# Designing a minibinder against RimI

The target is the ribosomal protein S18 acetylase RimI from Bacillota.

Target sequence: MDSKSDEPFNIRKVTEDDAERVLDYINLVSGESDNLTFGINELNCTVNEEKNIIQAINNSKNSVMLIGEINNEIVVMGNIGGLSRSRINHRGTLAISVLKKCWNLGIGTKMIVELINFAKSHNIEVLDLEVRTDNVYAVRMYKKAGFEIVGVYKKYFKIDKEYYDAYIMTLELK

Starting binder: MSEEEIREKLERLVEEYFEEGLKGFDSVVDSLVDILAKQRAEKGEVDEETLKRYLEALMRRFRGFQNQ

Predicted starting complex, target first:
Amino acid sequence: MDSKSDEPFNIRKVTEDDAERVLDYINLVSGESDNLTFGINELNCTVNEEKNIIQAINNSKNSVMLIGEINNEIVVMGNIGGLSRSRINHRGTLAISVLKKCWNLGIGTKMIVELINFAKSHNIEVLDLEVRTDNVYAVRMYKKAGFEIVGVYKKYFKIDKEYYDAYIMTLELK
Amino acid sequence: MSEEEIREKLERLVEEYFEEGLKGFDSVVDSLVDILAKQRAEKGEVDEETLKRYLEALMRRFRGFQNQ
Repeated sequence: MDSKSDEPFNIRKVTEDDAERVLDYINLVSGESDNLTFGINELNCTVNEEKNIIQAINNSKNSVMLIGEINNEIVVMGNIGGLSRSRINHRGTLAISVLKKCWNLGIGTKMIVELINFAKSHNIEVLDLEVRTDNVYAVRMYKKAGFEIVGVYKKYFKIDKEYYDAYIMTLELK
Repeated sequence: MSEEEIREKLERLVEEYFEEGLKGFDSVVDSLVDILAKQRAEKGEVDEETLKRYLEALMRRFRGFQNQ
């Protein structure tokens, strides 16, 4: 039975009241994927610290954290990180994660659409991201959304003494 | 310490320790520094370890997750 097809799914901006559920999501998604993270392995924010992070994001006029929920569980998170300097603040950095149980349901694509909508309405003209070169599903999803590969970060991840490259991808918004 | 003095110290710490990783979303880092400076003005000191923890958390949100 496909219970996900019968359940409401909405993408919305995060609020400080979401802090504990955001932490729960981050802990779950971090344990599911080798595609994680620059640096530290610890996921140690307190709920109050997460509220401060959410406030910082929401106070930035060109940044956003969006979440999508099914049955009051966060299943997808998408972010645009904005820049402050006037000569480059037309650019934004995009990141998306999806809980593994929800992969291949079009949820990542829906999140990309909402992030692009935010970017257009907030005078962001170029989005960029980094993604592992062997994450063929994510690369295809970003290409379908119009992202182009513009470079490669060599040895971007080191996991268990193995190195992995990342693509640098950009999307120019019209 | 005044809020402004704390903010300047936080800004120096951000620049010295995390500059490379934070350039892609510095608008968020600036906002966080402002929030922390206001909160820490009542205590009169800067907690460098806590700042590092916030910056690592931001890195995880904005550069750490690219999965589908």

All structures and outcomes here are computed predictions, and real binding may differ.

## p.Tyr54Phe and p.Gln66Ser

Q: How does a binder with p.Tyr54Phe in helix 3 and p.Gln66Ser in its tail compare with the starting design?

A: It shows a large predicted loss, so the start remains the incumbent. Phe54 still lies against target Glu49, Asn52 and Ile53 but cannot hydrogen-bond to Asn52. Ser66 trades bonds to the target backbone at Leu94 and Glu130 for one at Ile96. The missing tyrosine hydroxyl may matter, though this pair cannot establish that.

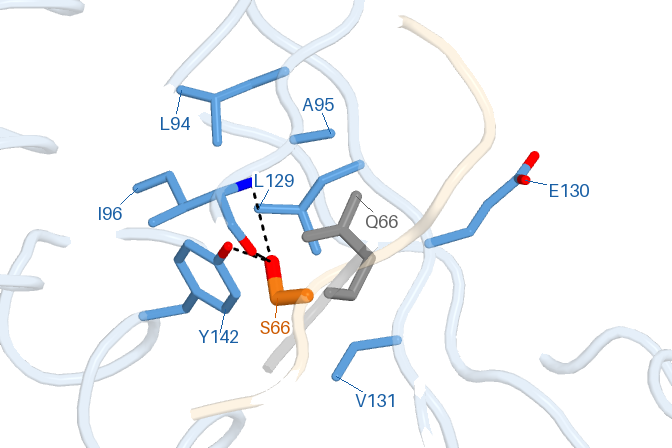
Binder p.Gln66Ser near target Leu94, Ile96, Glu130 and Tyr142, with the old side chain gray, the new orange and target residues blue. Throughout, dashed lines are the polar contacts of just the one model drawn; the discussion ignores those that don't recur across predictions.

## p.Glu20Gly

Q: What does p.Glu20Gly do in the binder loop preceding helix 2?

A: It brings a predicted gain, and this mutant becomes the incumbent. Neither residue makes lasting contact with the target, so contacts do not explain the result. Glycine may let the loop turn more easily.

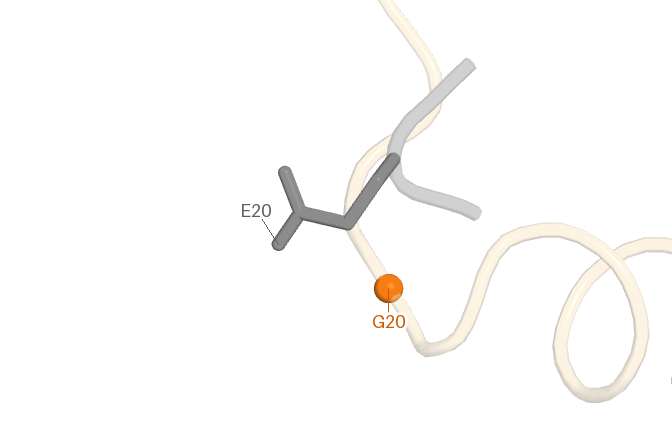
Binder p.Glu20Gly, with the old binder overlaid on the new pose and no target residue near enough to draw.

## p.Leu22Asn and p.Arg61Tyr

Q: What follows from p.Leu22Asn in that loop together with p.Arg61Tyr in helix 3?

A: The pair is predicted to be beneficial and joins p.Glu20Gly in the incumbent. Asn22 only grazes target Leu83. Tyr61 keeps arginine's contacts with target Ile26, Ile53 and Met65, and replaces the salt bridge to Glu50 with a hydrogen bond. An aromatic ring with a polar tip plausibly suits this largely hydrophobic pocket, although neither substitution is tested alone.

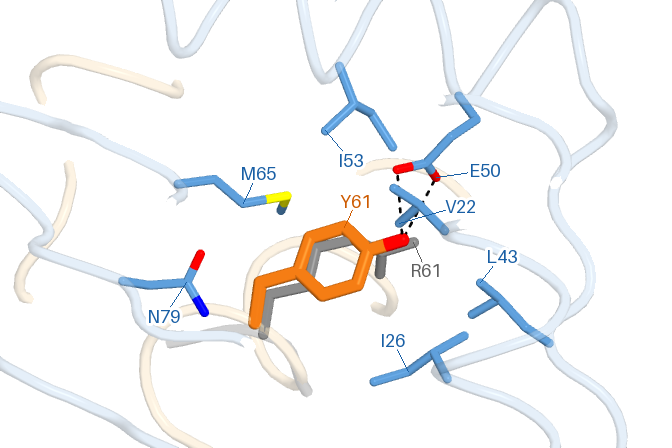
Binder p.Arg61Tyr among target Ile26, Glu50, Ile53 and Met65.

## p.Asp26Thr and p.Gln39Met

Q: How does helix 2 respond to p.Asp26Thr with p.Gln39Met?

A: The result is a large predicted loss, and the incumbent stands. Thr26 retains hydrogen bonds to target Gly82 and Ser84 but loses packing against Leu83 and Ser84. Met39 gives up the hydrogen bond to target Asn52. A poorer fit against the target's Leu83 loop is one possible cause.

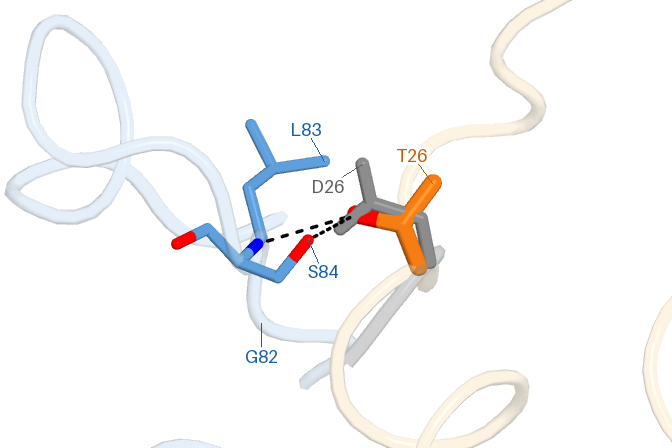
Binder p.Asp26Thr beside target Gly82, Leu83 and Ser84.

## p.Phe25Thr and p.Phe62Tyr

Q: What happens with p.Phe25Thr, just before helix 2, and p.Phe62Tyr in helix 3?

A: This mutant is predicted to be strongly deleterious and is dropped. Tyr62 keeps the same contacts, with target Ile57 and Asn79 through Gly81. Thr25 leaves target Gly81 for Ser84 and Arg85, while binder Asp26 loses its bonds to the target backbone. The binder loop appears to shift, but either substitution could be responsible.

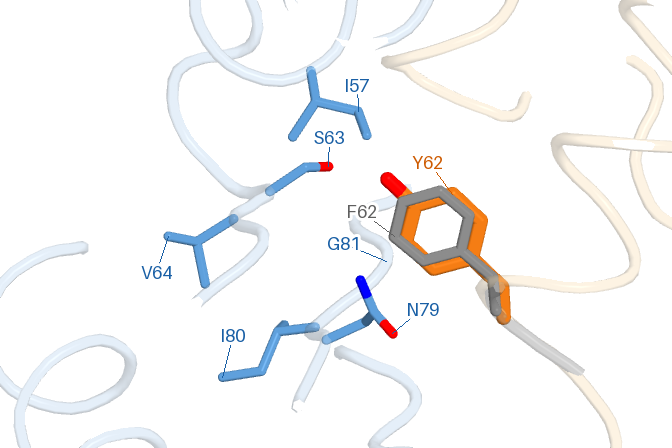
Binder p.Phe62Tyr near target Ile57, Asn79, Ile80 and Gly81.

## p.Gln66Leu

Q: How does p.Gln66Leu fare in the tail?

A: It is predicted to be neutral, leaving the incumbent in place. Glutamine hydrogen-bonds to target Leu94, Glu130, Asn135 and Tyr142, whereas leucine merely brushes Ile96 and Asn135. That polar network apparently contributes less than its appearance suggests.

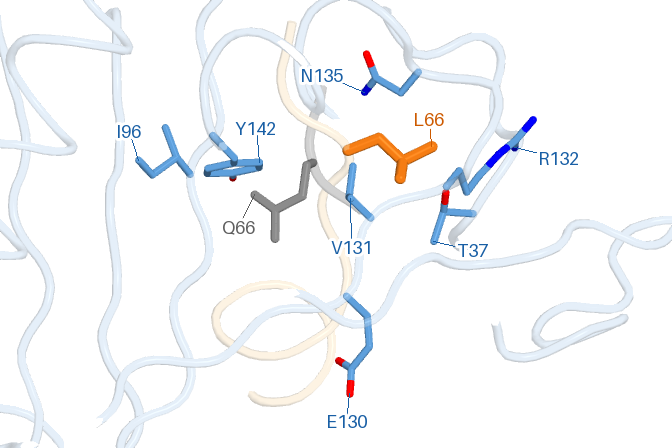
Binder p.Gln66Leu near target Ile96, Glu130, Asn135 and Tyr142.

## p.Gln39Glu

Q: What is the effect of adding a charge to helix 2 with p.Gln39Glu?

A: Little change is predicted, and the incumbent stays. The hydrogen bond to target Asn52 fades to a glancing contact, suggesting that this bond is dispensable.

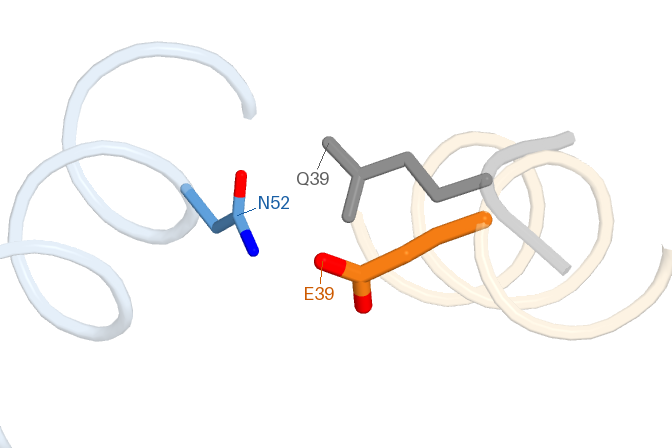
Binder p.Gln39Glu beside target Asn52.

## p.Ser31Leu and p.Gln68Ile

Q: What comes of p.Ser31Leu in helix 2 plus p.Gln68Ile at the C-terminus?

A: A large predicted loss rules the pair out. Leu31 rests against target Ala56 and Ile57 but forfeits serine's bond to the Ala56 backbone, and binder Ser27 loses its bond to target Ser60. Ile68 exchanges target Ala138 for Ile96 and Tyr142. Bulk at position 31 may unseat helix 2, though its effect is not isolated.

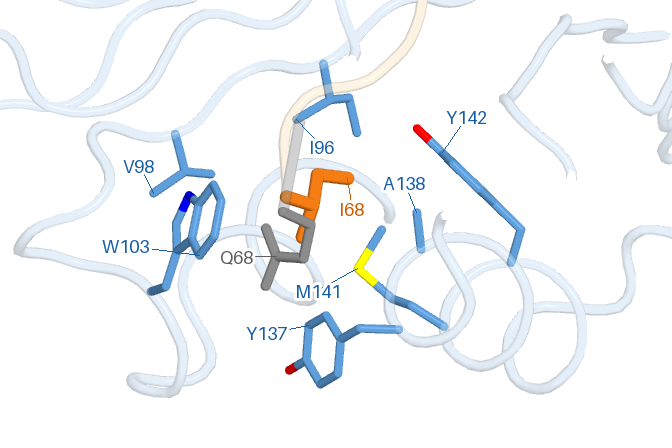
Binder p.Gln68Ile among target Ile96, Tyr137, Met141 and Tyr142.

## p.Arg63Lys

Q: Does p.Arg63Lys in helix 3 alter the prediction?

A: The substitution is predicted to be neutral and is not kept. Lysine preserves the salt bridge to target Glu130 and hydrogen-bonds to Thr93 instead of Tyr156. Either positive side chain seems adequate.

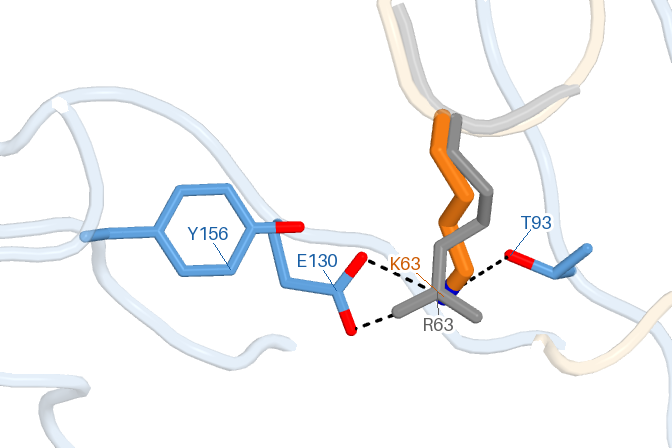
Binder p.Arg63Lys with target Thr93, Glu130 and Tyr156.

## p.Ile35Leu and p.Phe65Trp

Q: How do p.Ile35Leu in helix 2 and p.Phe65Trp in the tail perform together?

A: They give a predicted loss, so the incumbent holds. Leu35 keeps target Gln55 but swaps Ala56 for Asn52. Trp65 settles against target Phe38, which phenylalanine only skims. These contacts reveal no clear cause.

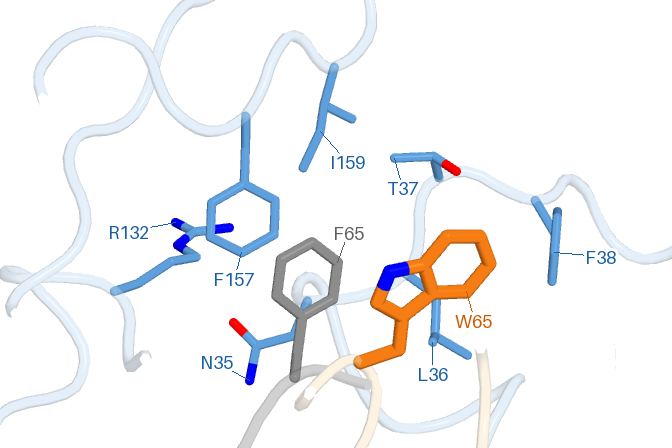
Binder p.Phe65Trp near target Leu36, Thr37 and Phe38.

## p.Asn67Met

Q: What does the more hydrophobic tail of p.Asn67Met do?

A: Neither gain nor loss is predicted, and Asn67 stays. Asparagine touches target Ser97 and Trp103 and bonds to the Val98 backbone. Methionine instead meets target Ile96, Val98 and Met141, with backbone bonds to Ile96 and Asn135. The arrangements may be roughly equivalent.

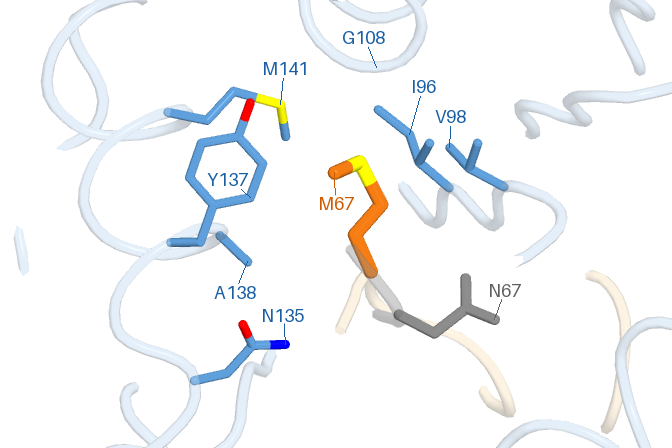
Binder p.Asn67Met among target Ile96, Val98, Asn135 and Met141.

## p.Ala57Ser

Q: How does helix 3 take the added hydroxyl of p.Ala57Ser?

A: The mutant is predicted to be neutral and is set aside. Alanine sits against target Leu43, while serine lightly touches Cys45 and Ile53 and finds no hydrogen-bond partner on the target.

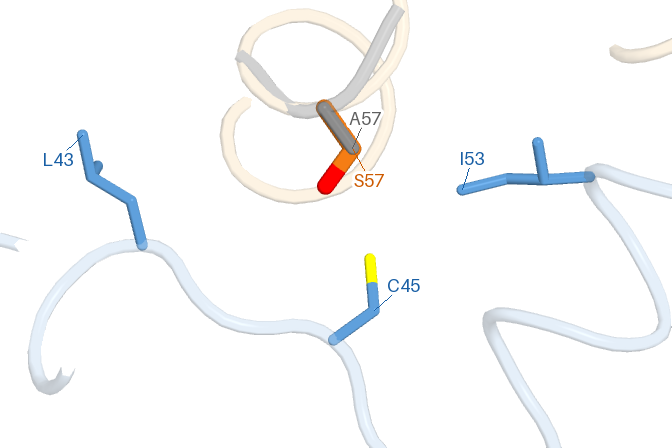
Binder p.Ala57Ser near target Leu43, Cys45 and Ile53.

## p.Asp30Asn

Q: What happens when p.Asp30Asn removes a charge from helix 2?

A: The predicted effect is neutral, so the incumbent remains. Both residues hydrogen-bond to target Ser84, which suggests the charge is unnecessary.

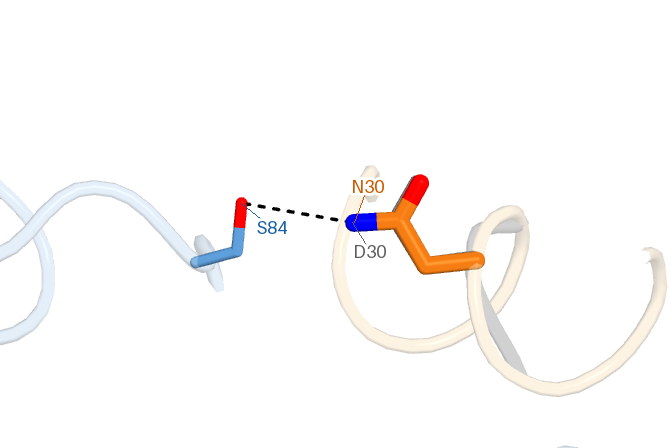
Binder p.Asp30Asn beside target Ser84.

## p.Ser27Pro

Q: How does p.Ser27Pro fare near the start of helix 2?

A: It is predicted to be deleterious and is discarded. Serine hydrogen-bonds to target Ser60 and Asn62 and, through its backbone, to Gly82 and Ser84. Proline, lacking both a hydroxyl and a backbone NH, still touches target Gly82 through Ser84 but makes none of these bonds. Binder Asp26 also loses its bond to target Gly82. This broken network probably explains the loss.

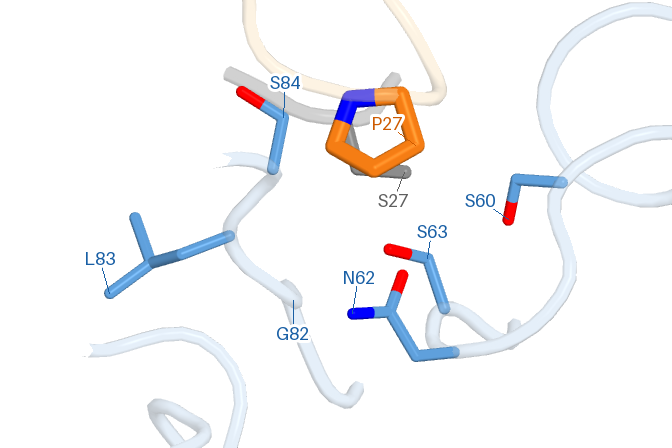
Binder p.Ser27Pro with target Ser60, Asn62, Gly82 and Ser84.

## p.Ile35Val and p.Gln66Leu

Q: What results from combining p.Ile35Val in helix 2 with p.Gln66Leu in the tail?

A: Together they are predicted to be neutral, and neither is adopted. Val35 retains target Gln55 and Ala56 and adds Asn52, while Leu66 again sheds glutamine's hydrogen bonds. Valine, beta-branched like isoleucine, may preserve the local fit.

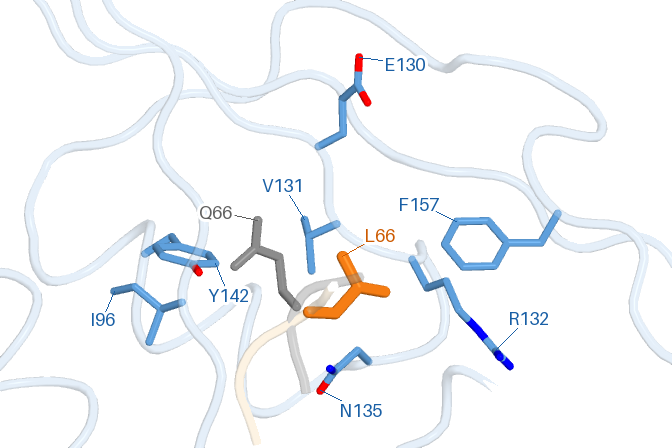
Binder p.Gln66Leu near target Ile96, Glu130, Asn135 and Tyr142.

## p.Gln66Lys

Q: What does a positive charge in the tail, from p.Gln66Lys, do?

A: The prediction hardly moves, and the incumbent continues. Lysine abandons glutamine's partners and just reaches target Thr37, while binder Asn67 loses target Ser97 and Val98. The tail's exact placement seems to matter little.

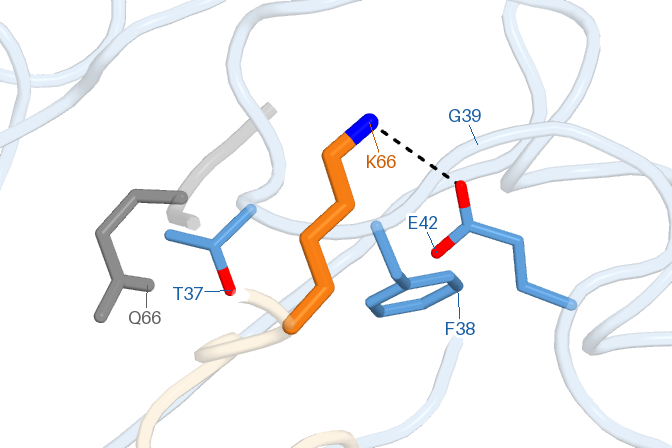
Binder p.Gln66Lys near target Thr37 and Phe38, with the old binder overlaid on the new pose.

## p.Met59Tyr and p.Arg63Lys

Q: How does helix 3 fare with both p.Met59Tyr and p.Arg63Lys?

A: This mutant is predicted to be neutral and is not carried forward. Position 59 has no persistent target contact before or after. Lys63 loses the bond to target Tyr156 but keeps the Glu130 salt bridge, which may suffice.

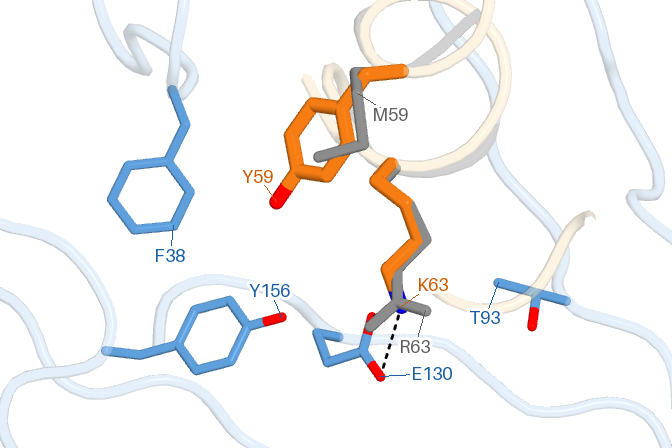
Binder p.Arg63Lys and p.Met59Tyr with target Phe38, Thr93, Glu130 and Tyr156.

## p.Thr50Arg

Q: What is the outcome of p.Thr50Arg in helix 3?

A: No appreciable change is predicted, so Thr50 stays. Arginine turns a faint contact with target Glu49 into a salt bridge, while binder Arg60 loses target Leu43. Competition from water may limit the new bridge's value.

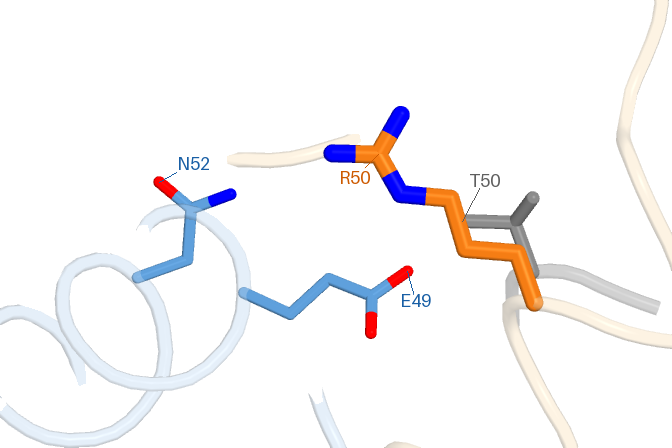
Binder p.Thr50Arg beside target Glu49 and Asn52.

## The design with p.Glu20Gly, p.Leu22Asn and p.Arg61Tyr

The best design carries these three substitutions. It is a predicted gain over the start, and its interface is modelled with confidence.

Final binder: MSEEEIREKLERLVEEYFEGGNKGFDSVVDSLVDILAKQRAEKGEVDEETLKRYLEALMRYFRGFQNQ

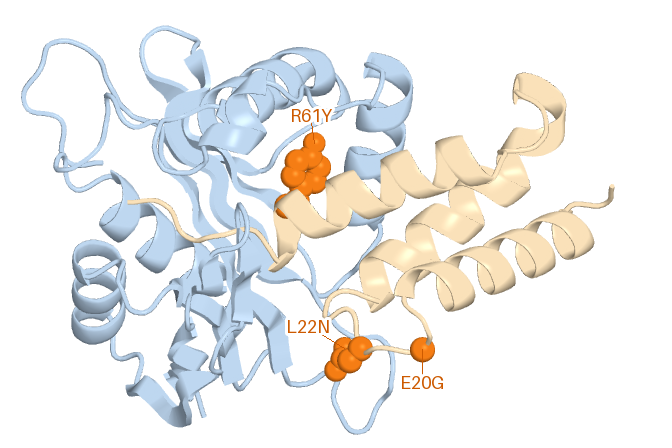
The final complex, with the target pale blue, the binder pale orange and side chains that differ from the start as orange spheres.

## What RimI wants from a binder

The predictions favor an aromatic face on helix 3. Binder Tyr61 fills the pocket at target Ile26, Ile53 and Met65 while bonding to Glu50. Binder Phe62 covers target Ile57 and Asn79 through Gly81, and binder Tyr54 bonds to target Asn52. On helix 2, they favor small polar residues: Asp26 and Ser27 against the target's Gly82 to Ser84 loop, and Ser31 against target Ala56. Of these, only Ser27 is tested alone. Away from the interface, glycine is favored at binder position 20.

Binder positions 30, 39, 50, 57, 59 and 67 tolerate the substitutions tried, position 63 accepts either arginine or lysine, and position 66 accepts leucine or lysine. The predictions argue against proline at 27 and, less certainly because the evidence comes from pairs, against threonine at 25 or 26, leucine at 31 or 35, phenylalanine at 54, tyrosine at 62, tryptophan at 65, serine at 66 and isoleucine at 68.